# Reading a minibinder's interface with a LytTR-type domain

The surface this binder covers has two main parts: an extended N-terminal segment with exposed backbone and nonpolar side chains, and a patch of proline, tyrosine and aliphatic residues edged with charges. It belongs to an HTH LytTR-type domain-containing protein from an unclassified Winogradskyella. All structures and outcomes here are model predictions, not experimental results.

Target sequence: MVLNKKITHKFKNTITLKGDNKLDVLKILPEDLVCISSADNYIEVNYLIQDKLHKKLLRNTLKGIQNELPYLLKVHRSHLINPSHFKEWNGSSSIILTEIKVPVSKNYKAALLEVI

Starting minibinder, 93 residues: MSLLVRAVLESRVEGVEVLRVKELNSPNAAFILLKIRVNGRRYIVRAFLHRYNGELLVVPPEAKILEEDLEKVEEKFVRLVEKIEEAIKRAEQ

Computed backbone of the complex, before any changes:
């Protein structure tokens, strides 16, 4: 029997996502970040705490985040994903990640397909 | 060729074959595709590597691994990452 399991990580390095306020700080493991969505001057960070999905709003940009965290992939003008959370396609224009669905624009499909 | 990609290509671990390494949107980030052999079985493992604040961050994807082999596959993967870190440190001195 084949189990679909994540390789347990032993790396304890954390990443830090910041907004404009000193109190707007999110410190998590890189594998716990699922995806980031933007609206106006804010990003909504979707991440896991003990395998449960949580959200945090920060004043920042997708470009700024991707420059600092280049393992994240842009899949839509308004969405970055952690490709390690990819589960399956949902039709031709969206994907299912861990507990969340994200649209994928045509221009971003090729880069995504190279890593899933 | 970035330092990270070179370090991946130079690193050797018994039972681990690097099938593909691809630089992402920075020379400090790469995708790696591995074939790891354990107990006569072969596993395809995808991982993302990211140099962050002087450290190597690792973001392994999910993989289909028999439960009895999971610990050994993880051990070989961790050993590969350790070799990559060593290669980066050597190149930076």
């Amino acid at each position: 029997m084949v189990l679909n399991k994540k390789i347990t990580h032993k790396f304890k390095n954390t990443i830090t996502l910041k907004g404009d306020n000193k109190l707007d700080v999110l410190k998590i493991l890189p594998e716990d970040l699922v995806c980031i969505s933007s609206a106006d001057n804010y990003i909504e960070v979707n991440y896991l705490i003990q395998d449960k999905l949580h959200k945090k709003l920060l004043r920042n940009t997708l470009k700024g985040i991707q420059n600092e965290l280049p393992y994240l992939l842009k899949v839509h003008r308004s969405h970055l994903i952690n490709p390690s959370h990819f589960k399956e396609w949902n039709g031709s224009s969206s994907i299912i990640l861990t507990e969340i669905k994200v649209p994928v624009s045509k221009n971003y499909k090729a880069a995504l397909l190279e890593v899933i | 060729m970035s330092l990270l990609v070179r370090a991946v290509l130079e690193s050797r671990v018994e039972g681990v074959e690097v099938l593909r390494v691809k630089e992402l949107n920075s020379p400090n980030a790469a995708f790696i595709l591995l074939k790891i052999r354990v107990n006569g079985r072969r596993y395809i493992v995808r991982a993302f590597l990211h140099r962050y604040n002087g450290e190597l961050l690792v973001v392994p994807p999910e993989a289909k691994i028999l439960e009895e082999d999971l610990e050994k596959v993880e051990e070989k993967f961790v050993r590969l990452v350790e070799k990559i870190e060593e290669a980066i440190k050597r190149a930076e001195q």

Each candidate makes one mutation in the parent sequence, the best design up to that point. Residues belong to the binder unless identified as the target's.

## The binder's sheet

Does predicted binding get better or worse with Ala63 to Lys? Most likely neither. In the fifth strand, alanine only grazes target Asn4 and Lys5, and lysine does the same. The added length and charge find no partner, and the parent sequence stays.

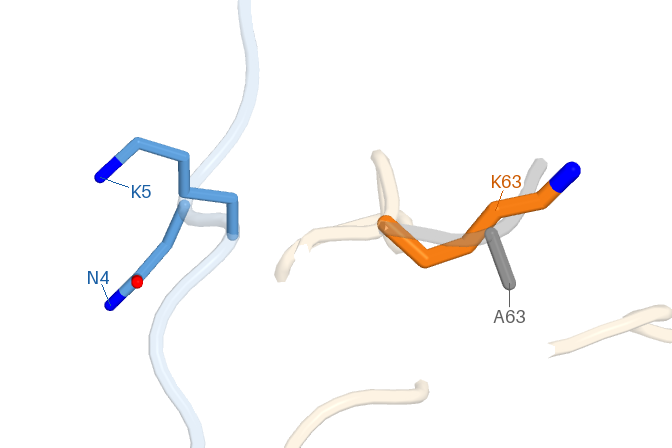
Ala63 to Lys beside target Asn4 and Lys5, with the old side chain gray, the new one orange and target residues blue. Dashes in these pictures mark polar contacts in a single prediction; the discussion ignores those that don't recur across predictions.

What does Tyr52 to Trp do to binding? It has no appreciable predicted effect. The third-strand tyrosine rests against target Ile15 and Leu69 and hydrogen-bonds to the backbone of target Thr16. Tryptophan holds no lasting contact, which suggests that those interactions contribute little. Tyrosine is retained.

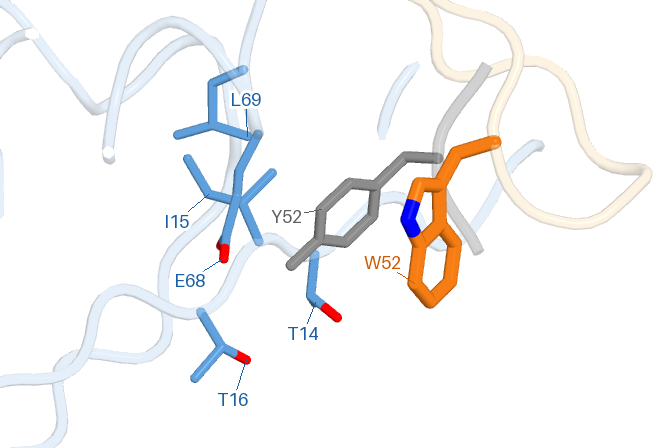
Tyr52 to Trp, with target Ile15, Thr16 and Leu69.

Val59 to Phe makes a better binder: agree or disagree? Disagree; it is predicted to bind worse and is dropped. Valine, in the fourth strand, fits against target Pro30, Glu31 and Tyr71. Phenylalanine loses target Glu31, and although Pro61 gains contact with target Ile7, the salt bridge from Glu62 to target Lys87 breaks. The ring may be too bulky for this site.

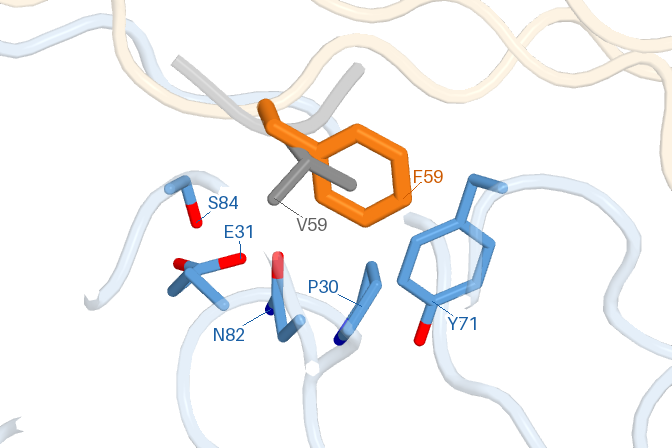
Val59 to Phe, with target Pro30, Glu31 and Tyr71.

Is binding expected to rise or fall with Phe48 to Met? Probably neither, so phenylalanine stays. From the third strand, its ring covers target Pro83, Ser84 and Val115. Methionine trades target Val115 for target Tyr71, which Leu24 now also reaches. A flexible nonpolar chain seems an adequate substitute for the ring.

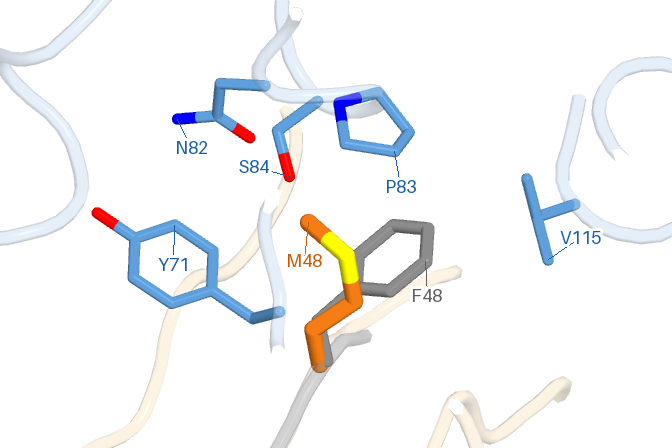
Phe48 to Met, with target Tyr71, Pro83, Ser84 and Val115.

How does Tyr52 to Phe affect binding? The prediction is about unchanged, and the mutation is not kept. Removing the hydroxyl removes the hydrogen bond to target Thr16, and the ring no longer settles on target Ile15 and Leu69. As with tryptophan, these contacts appear dispensable.

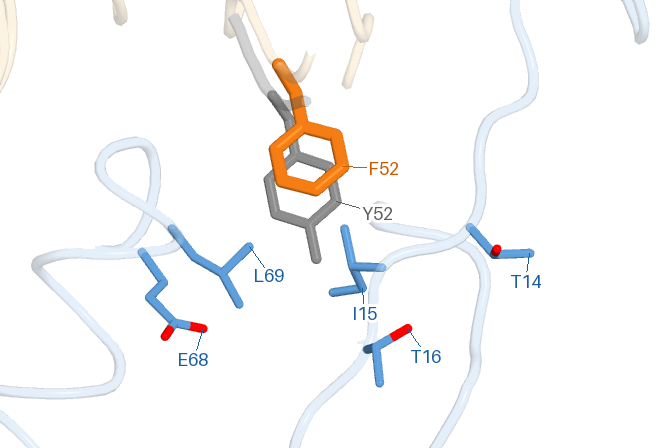
Tyr52 to Phe, with target Ile15, Thr16 and Leu69.

Would you agree that Phe48 to Arg improves on the parent sequence? No; predicted binding is far worse, and the candidate is discarded. Arginine still lies against target Pro83 and Ser84, but replaces packing on target Val115 with a hydrogen bond to its backbone. Pro61 gains target Ile7, while Glu62 loses its salt bridge to target Lys87. Since methionine is tolerated, the likely cost is burying a charge in a largely nonpolar site.

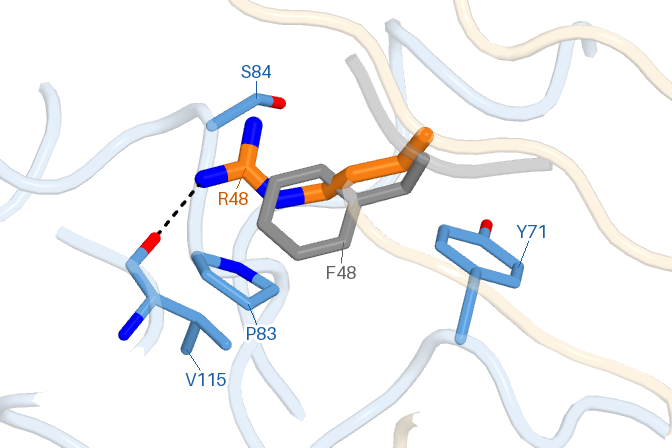
Phe48 to Arg, with target Pro83, Ser84 and Val115.

## Around target Glu114, Pro70 and Phe11

Does Lys22 to Glu strengthen or weaken predicted binding? Most likely neither. The first-strand lysine touches target Glu114 and forms a salt bridge with it, whereas glutamate puts two negative charges close together. Water may screen this pair enough that its sign matters little. Lysine remains.

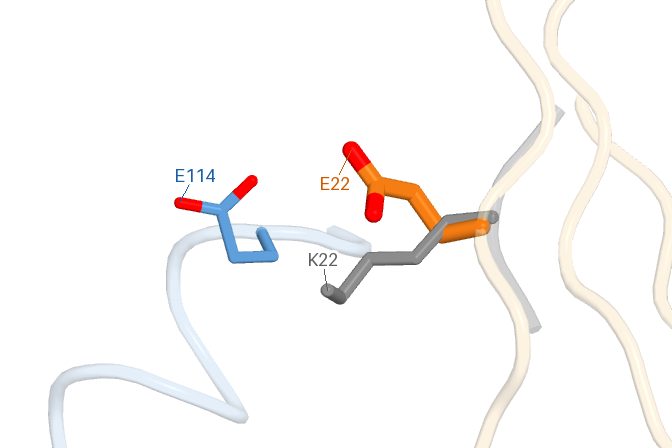
Lys22 to Glu, with target Glu114.

What follows for binding from Asn25 to Met? Little change is predicted, and asparagine stays. This loop residue meets target Gln66 and hydrogen-bonds to the backbone of target Pro70. Methionine merely brushes both, so the polar contact is probably worth little more than the bonds to water it replaces.

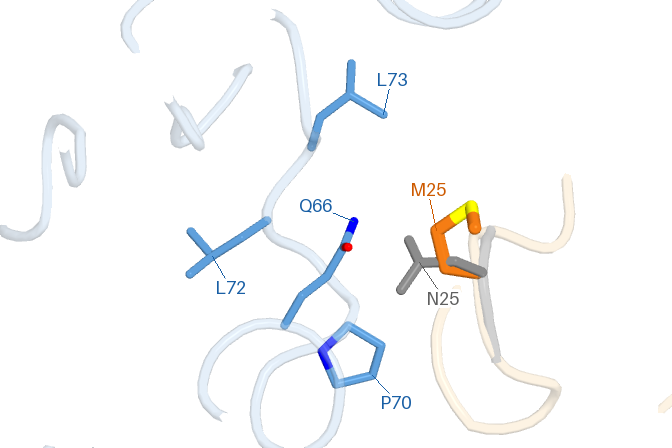
Asn25 to Met, with target Gln66 and Pro70.

Val58 to Glu gives a better binder: true or false? False; it is predicted to bind far worse and is rejected. The fourth-strand valine lies against target Phe11. With glutamate, the binder cannot be placed reliably, so its new contacts are unknown. A carboxylate plausibly suits this aromatic neighbour poorly, and might also disturb the binder's sheet.

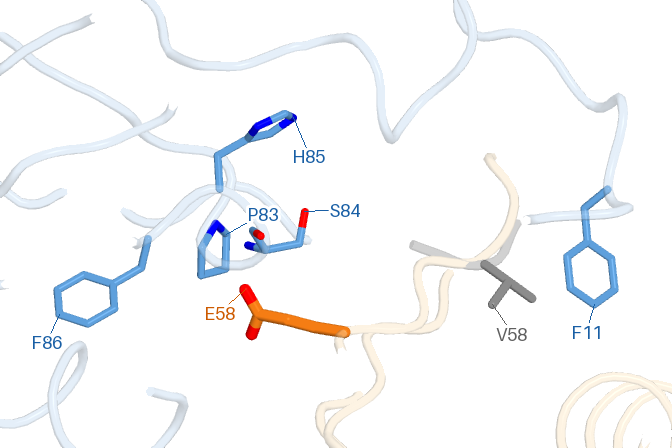
Val58 to Glu, laid onto the earlier design's pose, with target Phe11, Pro83 and Ser84.

Is modelled binding better or worse with Ser26 to Asp? Worse, most likely, so serine stays. Both residues sit in the loop against target Pro70, and the contacts do not explain the difference.

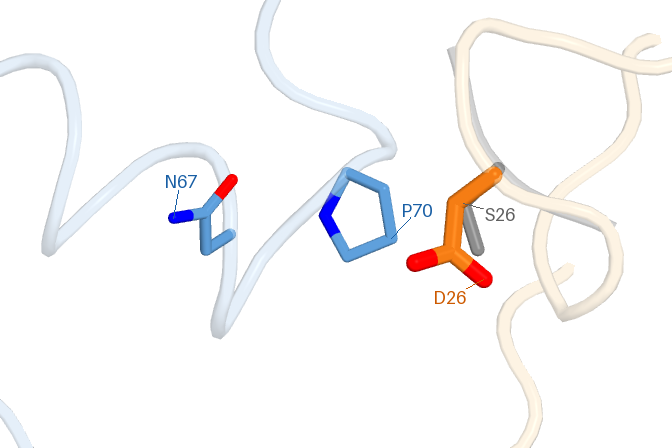
Ser26 to Asp, with target Asn67 and Pro70.

## Along the target's N-terminal segment

What is the effect of Glu67 to Ser? Essentially none on predicted binding. Glutamate, in the second helix, only skims target Leu3 and Lys5, and the shorter serine makes no consistent contact. There seems to be little to lose, and the parent sequence stands.

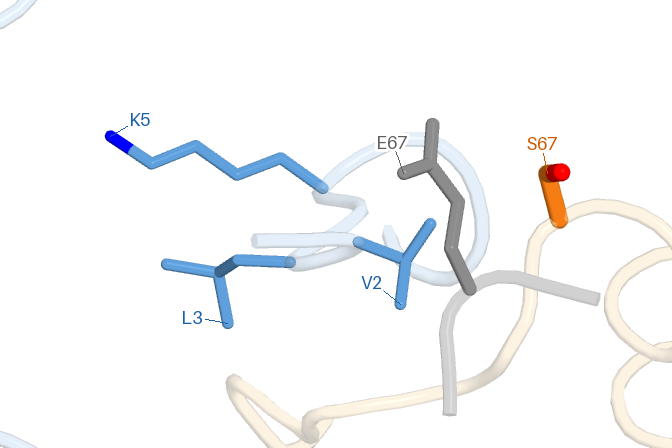
Glu67 to Ser, with target Val2, Leu3 and Lys5.

Ala63 to Val beats the parent sequence: agree or disagree? Agree; it is predicted to bind better and becomes the new parent sequence. Where alanine hardly reaches the target, valine makes a backbone-to-backbone hydrogen bond with target Lys5 and packs against target Ile7. Pro61 gains a backbone bond and packing with that same isoleucine, and Glu62 meets target Asn4, though Val59 loses target Pro30. Valine's branched side chain favors an extended backbone, which may help the chains pair here in a way that alanine and lysine do not.

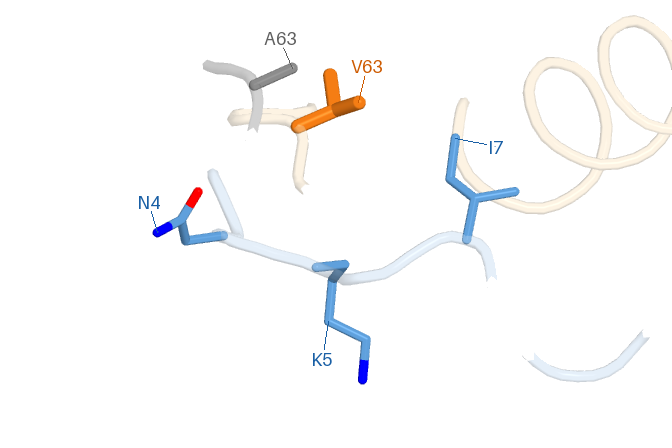
Ala63 to Val, with target Asn4, Lys5 and Ile7.

Does predicted binding get better or worse with Pro61 to Gly? Better, most likely, and the mutation is carried forward. The loop proline has a backbone bond and packing with target Ile7, while glycine only grazes target Lys5, Lys6, Ile7 and Ser84. Val59 recovers target Pro30, but His50 loses target Tyr71 and Pro60 loses target Glu31. These contacts do not account for the gain; perhaps a more flexible loop relieves strain between the strands.

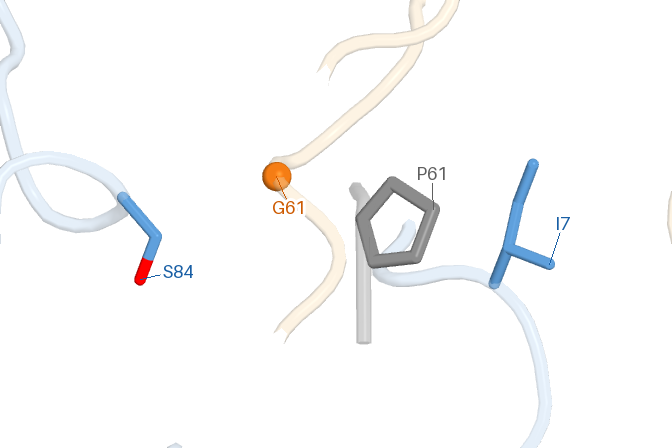
Pro61 to Gly, with target Ile7 and Ser84.

## The patch between target Pro30 and Tyr71

What does His50 to Phe do to binding? It improves it in the prediction, and joins the parent sequence. Histidine, in the third strand, touches target Leu69 and Pro70. Phenylalanine gives up the leucine, keeps the proline and adds target Ile15, Pro30 and Tyr71. Elsewhere, Lys22 stops packing against target Glu114. A wholly nonpolar ring probably matches this hydrophobic patch better than histidine, whose nitrogens need polar partners.

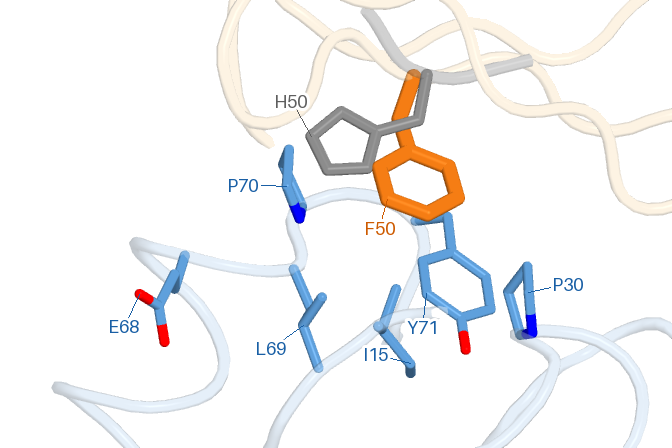
His50 to Phe, with target Ile15, Pro30, Leu69, Pro70 and Tyr71.

## The fifth strand and the flanking contacts

Would you agree that Lys64 to Ile makes a better binder? No; it is expected to bind worse, and lysine stays. Either residue contacts target Val2 from the fifth strand, so the differences lie elsewhere. Pro60 gains target Phe11, but Val45 loses target Ile7, and Glu62 loses both its contact with target Lys5 and its salt bridge to target Lys87. Isoleucine may shift how the strand and adjoining loop sit.

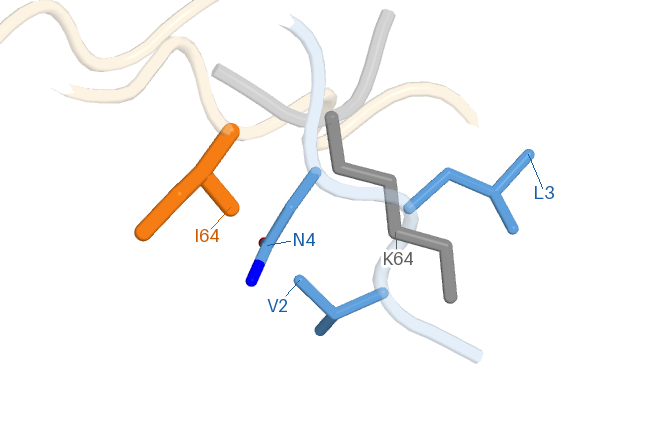
Lys64 to Ile, with target Val2, Leu3 and Asn4.

Does Val81 to Ile raise or lower computed binding? Probably neither. Valine touches target Phe11 from the second helix, while isoleucine, though larger, keeps no stable contact. This particular contact seems minor, and the parent sequence is unchanged.

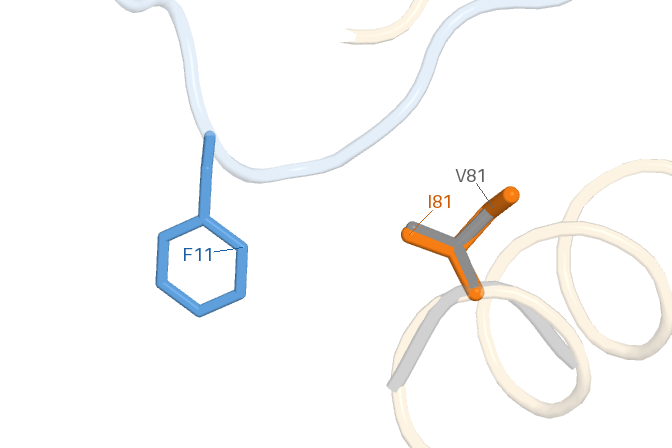
Val81 to Ile, with target Phe11.

How does binding respond to Asn28 to Ser? No real effect is predicted, so asparagine remains. Both small polar residues just brush target Pro70 from the loop. Glu67 loses its packing against target Met1 at no evident cost.

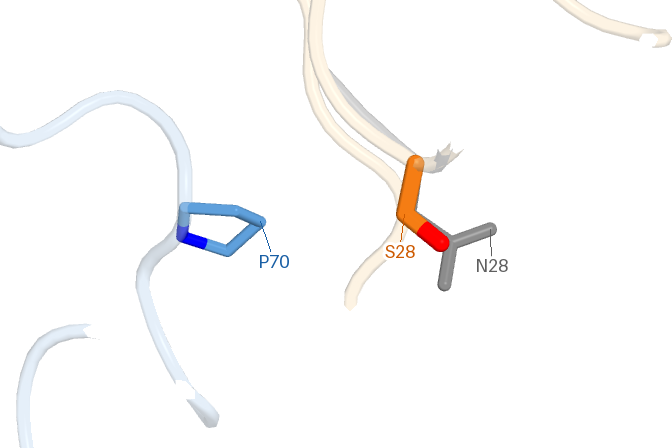
Asn28 to Ser, with target Pro70.

Ile65 to Gln improves on the parent sequence: true or false? False; predicted binding is far worse, and the mutation is dropped. In the fifth strand, isoleucine both packs against target Leu3 and pairs with its backbone. Glutamine holds neither interaction. Pro60 and Val63 now meet target Leu3, and Val63 bonds to the backbone of target Met1. Meanwhile Val45 loses target Ile7, and Glu62 loses target Lys5 and Lys87. The strand pairing appears to slip, suggesting that isoleucine helps keep the chains aligned.

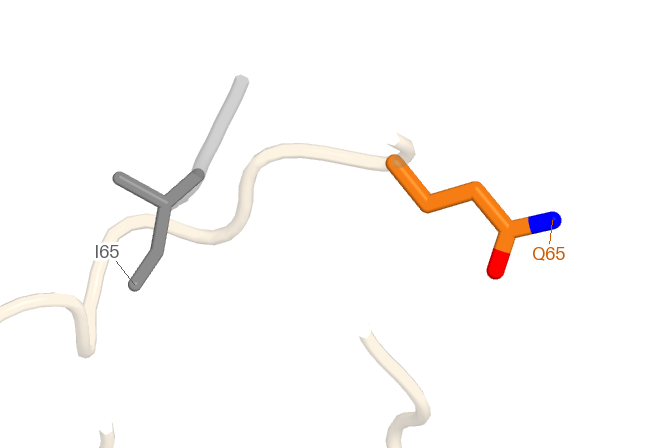
Ile65 to Gln, with the old binder laid onto the new pose and no target residue near enough to draw.

Is predicted binding stronger or weaker with Val63 to Asp? Most likely neither, and valine stays. Aspartate gives up the backbone bond to target Lys5 and the packing on target Ile7, touching them only lightly. Val45, Glu62 and Lys64 also lose their respective contacts with target Ile7, Lys5 and Val2. However, Glu62 gains a salt bridge to target Lys6, Lys64 meets target Asn4, and Ile65 pairs with the backbone of target Lys5. This rearrangement may compensate, so valine's shape is apparently not essential in this parent sequence.

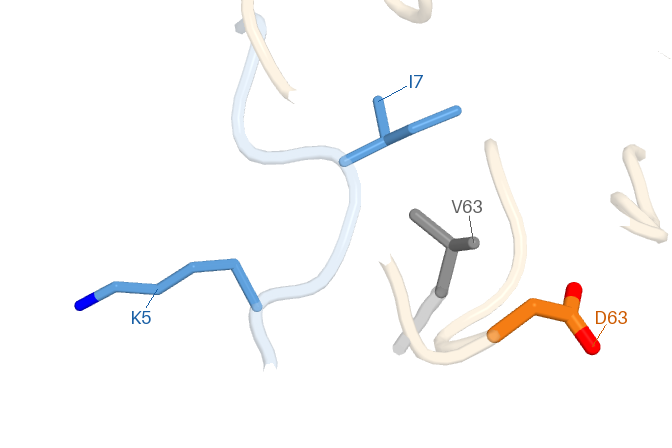
Val63 to Asp, with target Lys5 and Ile7.

## The whole interface

The best design combines Ala63 to Val, Pro61 to Gly and His50 to Phe, and is predicted to bind far better than the start, with a confidently modelled interface.

Final sequence: MSLLVRAVLESRVEGVEVLRVKELNSPNAAFILLKIRVNGRRYIVRAFLFRYNGELLVVPGEVKILEEDLEKVEEKFVRLVEKIEEAIKRAEQ

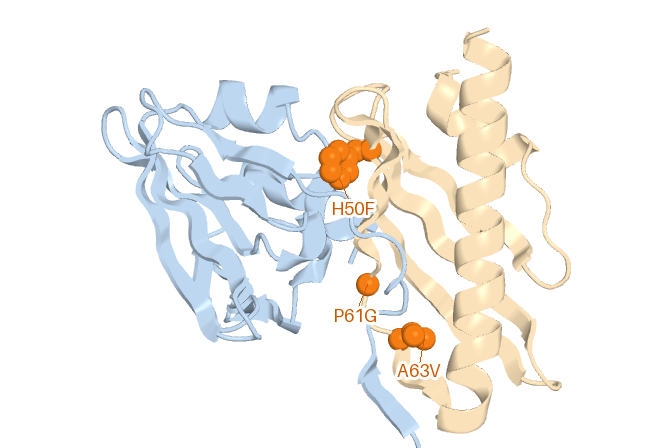
The final complex, with the target pale blue, the binder pale orange and side chains that differ from the start as orange spheres.

The predictions favor a nonpolar sheet face against this target. Position 50 prefers phenylalanine to histidine beside target Pro30 and Tyr71. Position 48 takes phenylalanine or methionine over target Pro83, position 59 prefers compact valine to a phenyl ring, and Val58 suits target Phe11.

They also favor backbone pairing with the target's N-terminal segment, with hydrophobic Ile65 against target Leu3, lysine over isoleucine at 64, and glycine in the loop at 61. Valine improves on alanine at 63, although aspartate does about as well once the other mutations are present. The substitutions tried at 22, 25, 28, 52, 67 and 81 matter little.

The predictions most strongly disfavor arginine at 48, glutamate at 58 and glutamine at 65, each of which replaces a hydrophobic contact residue with a charged or polar one. Aspartate at 26 is also unfavorable. Several weaker candidates lose the salt bridge from Glu62 to target Lys87, so it looks worth preserving, though no mutation tests it in isolation.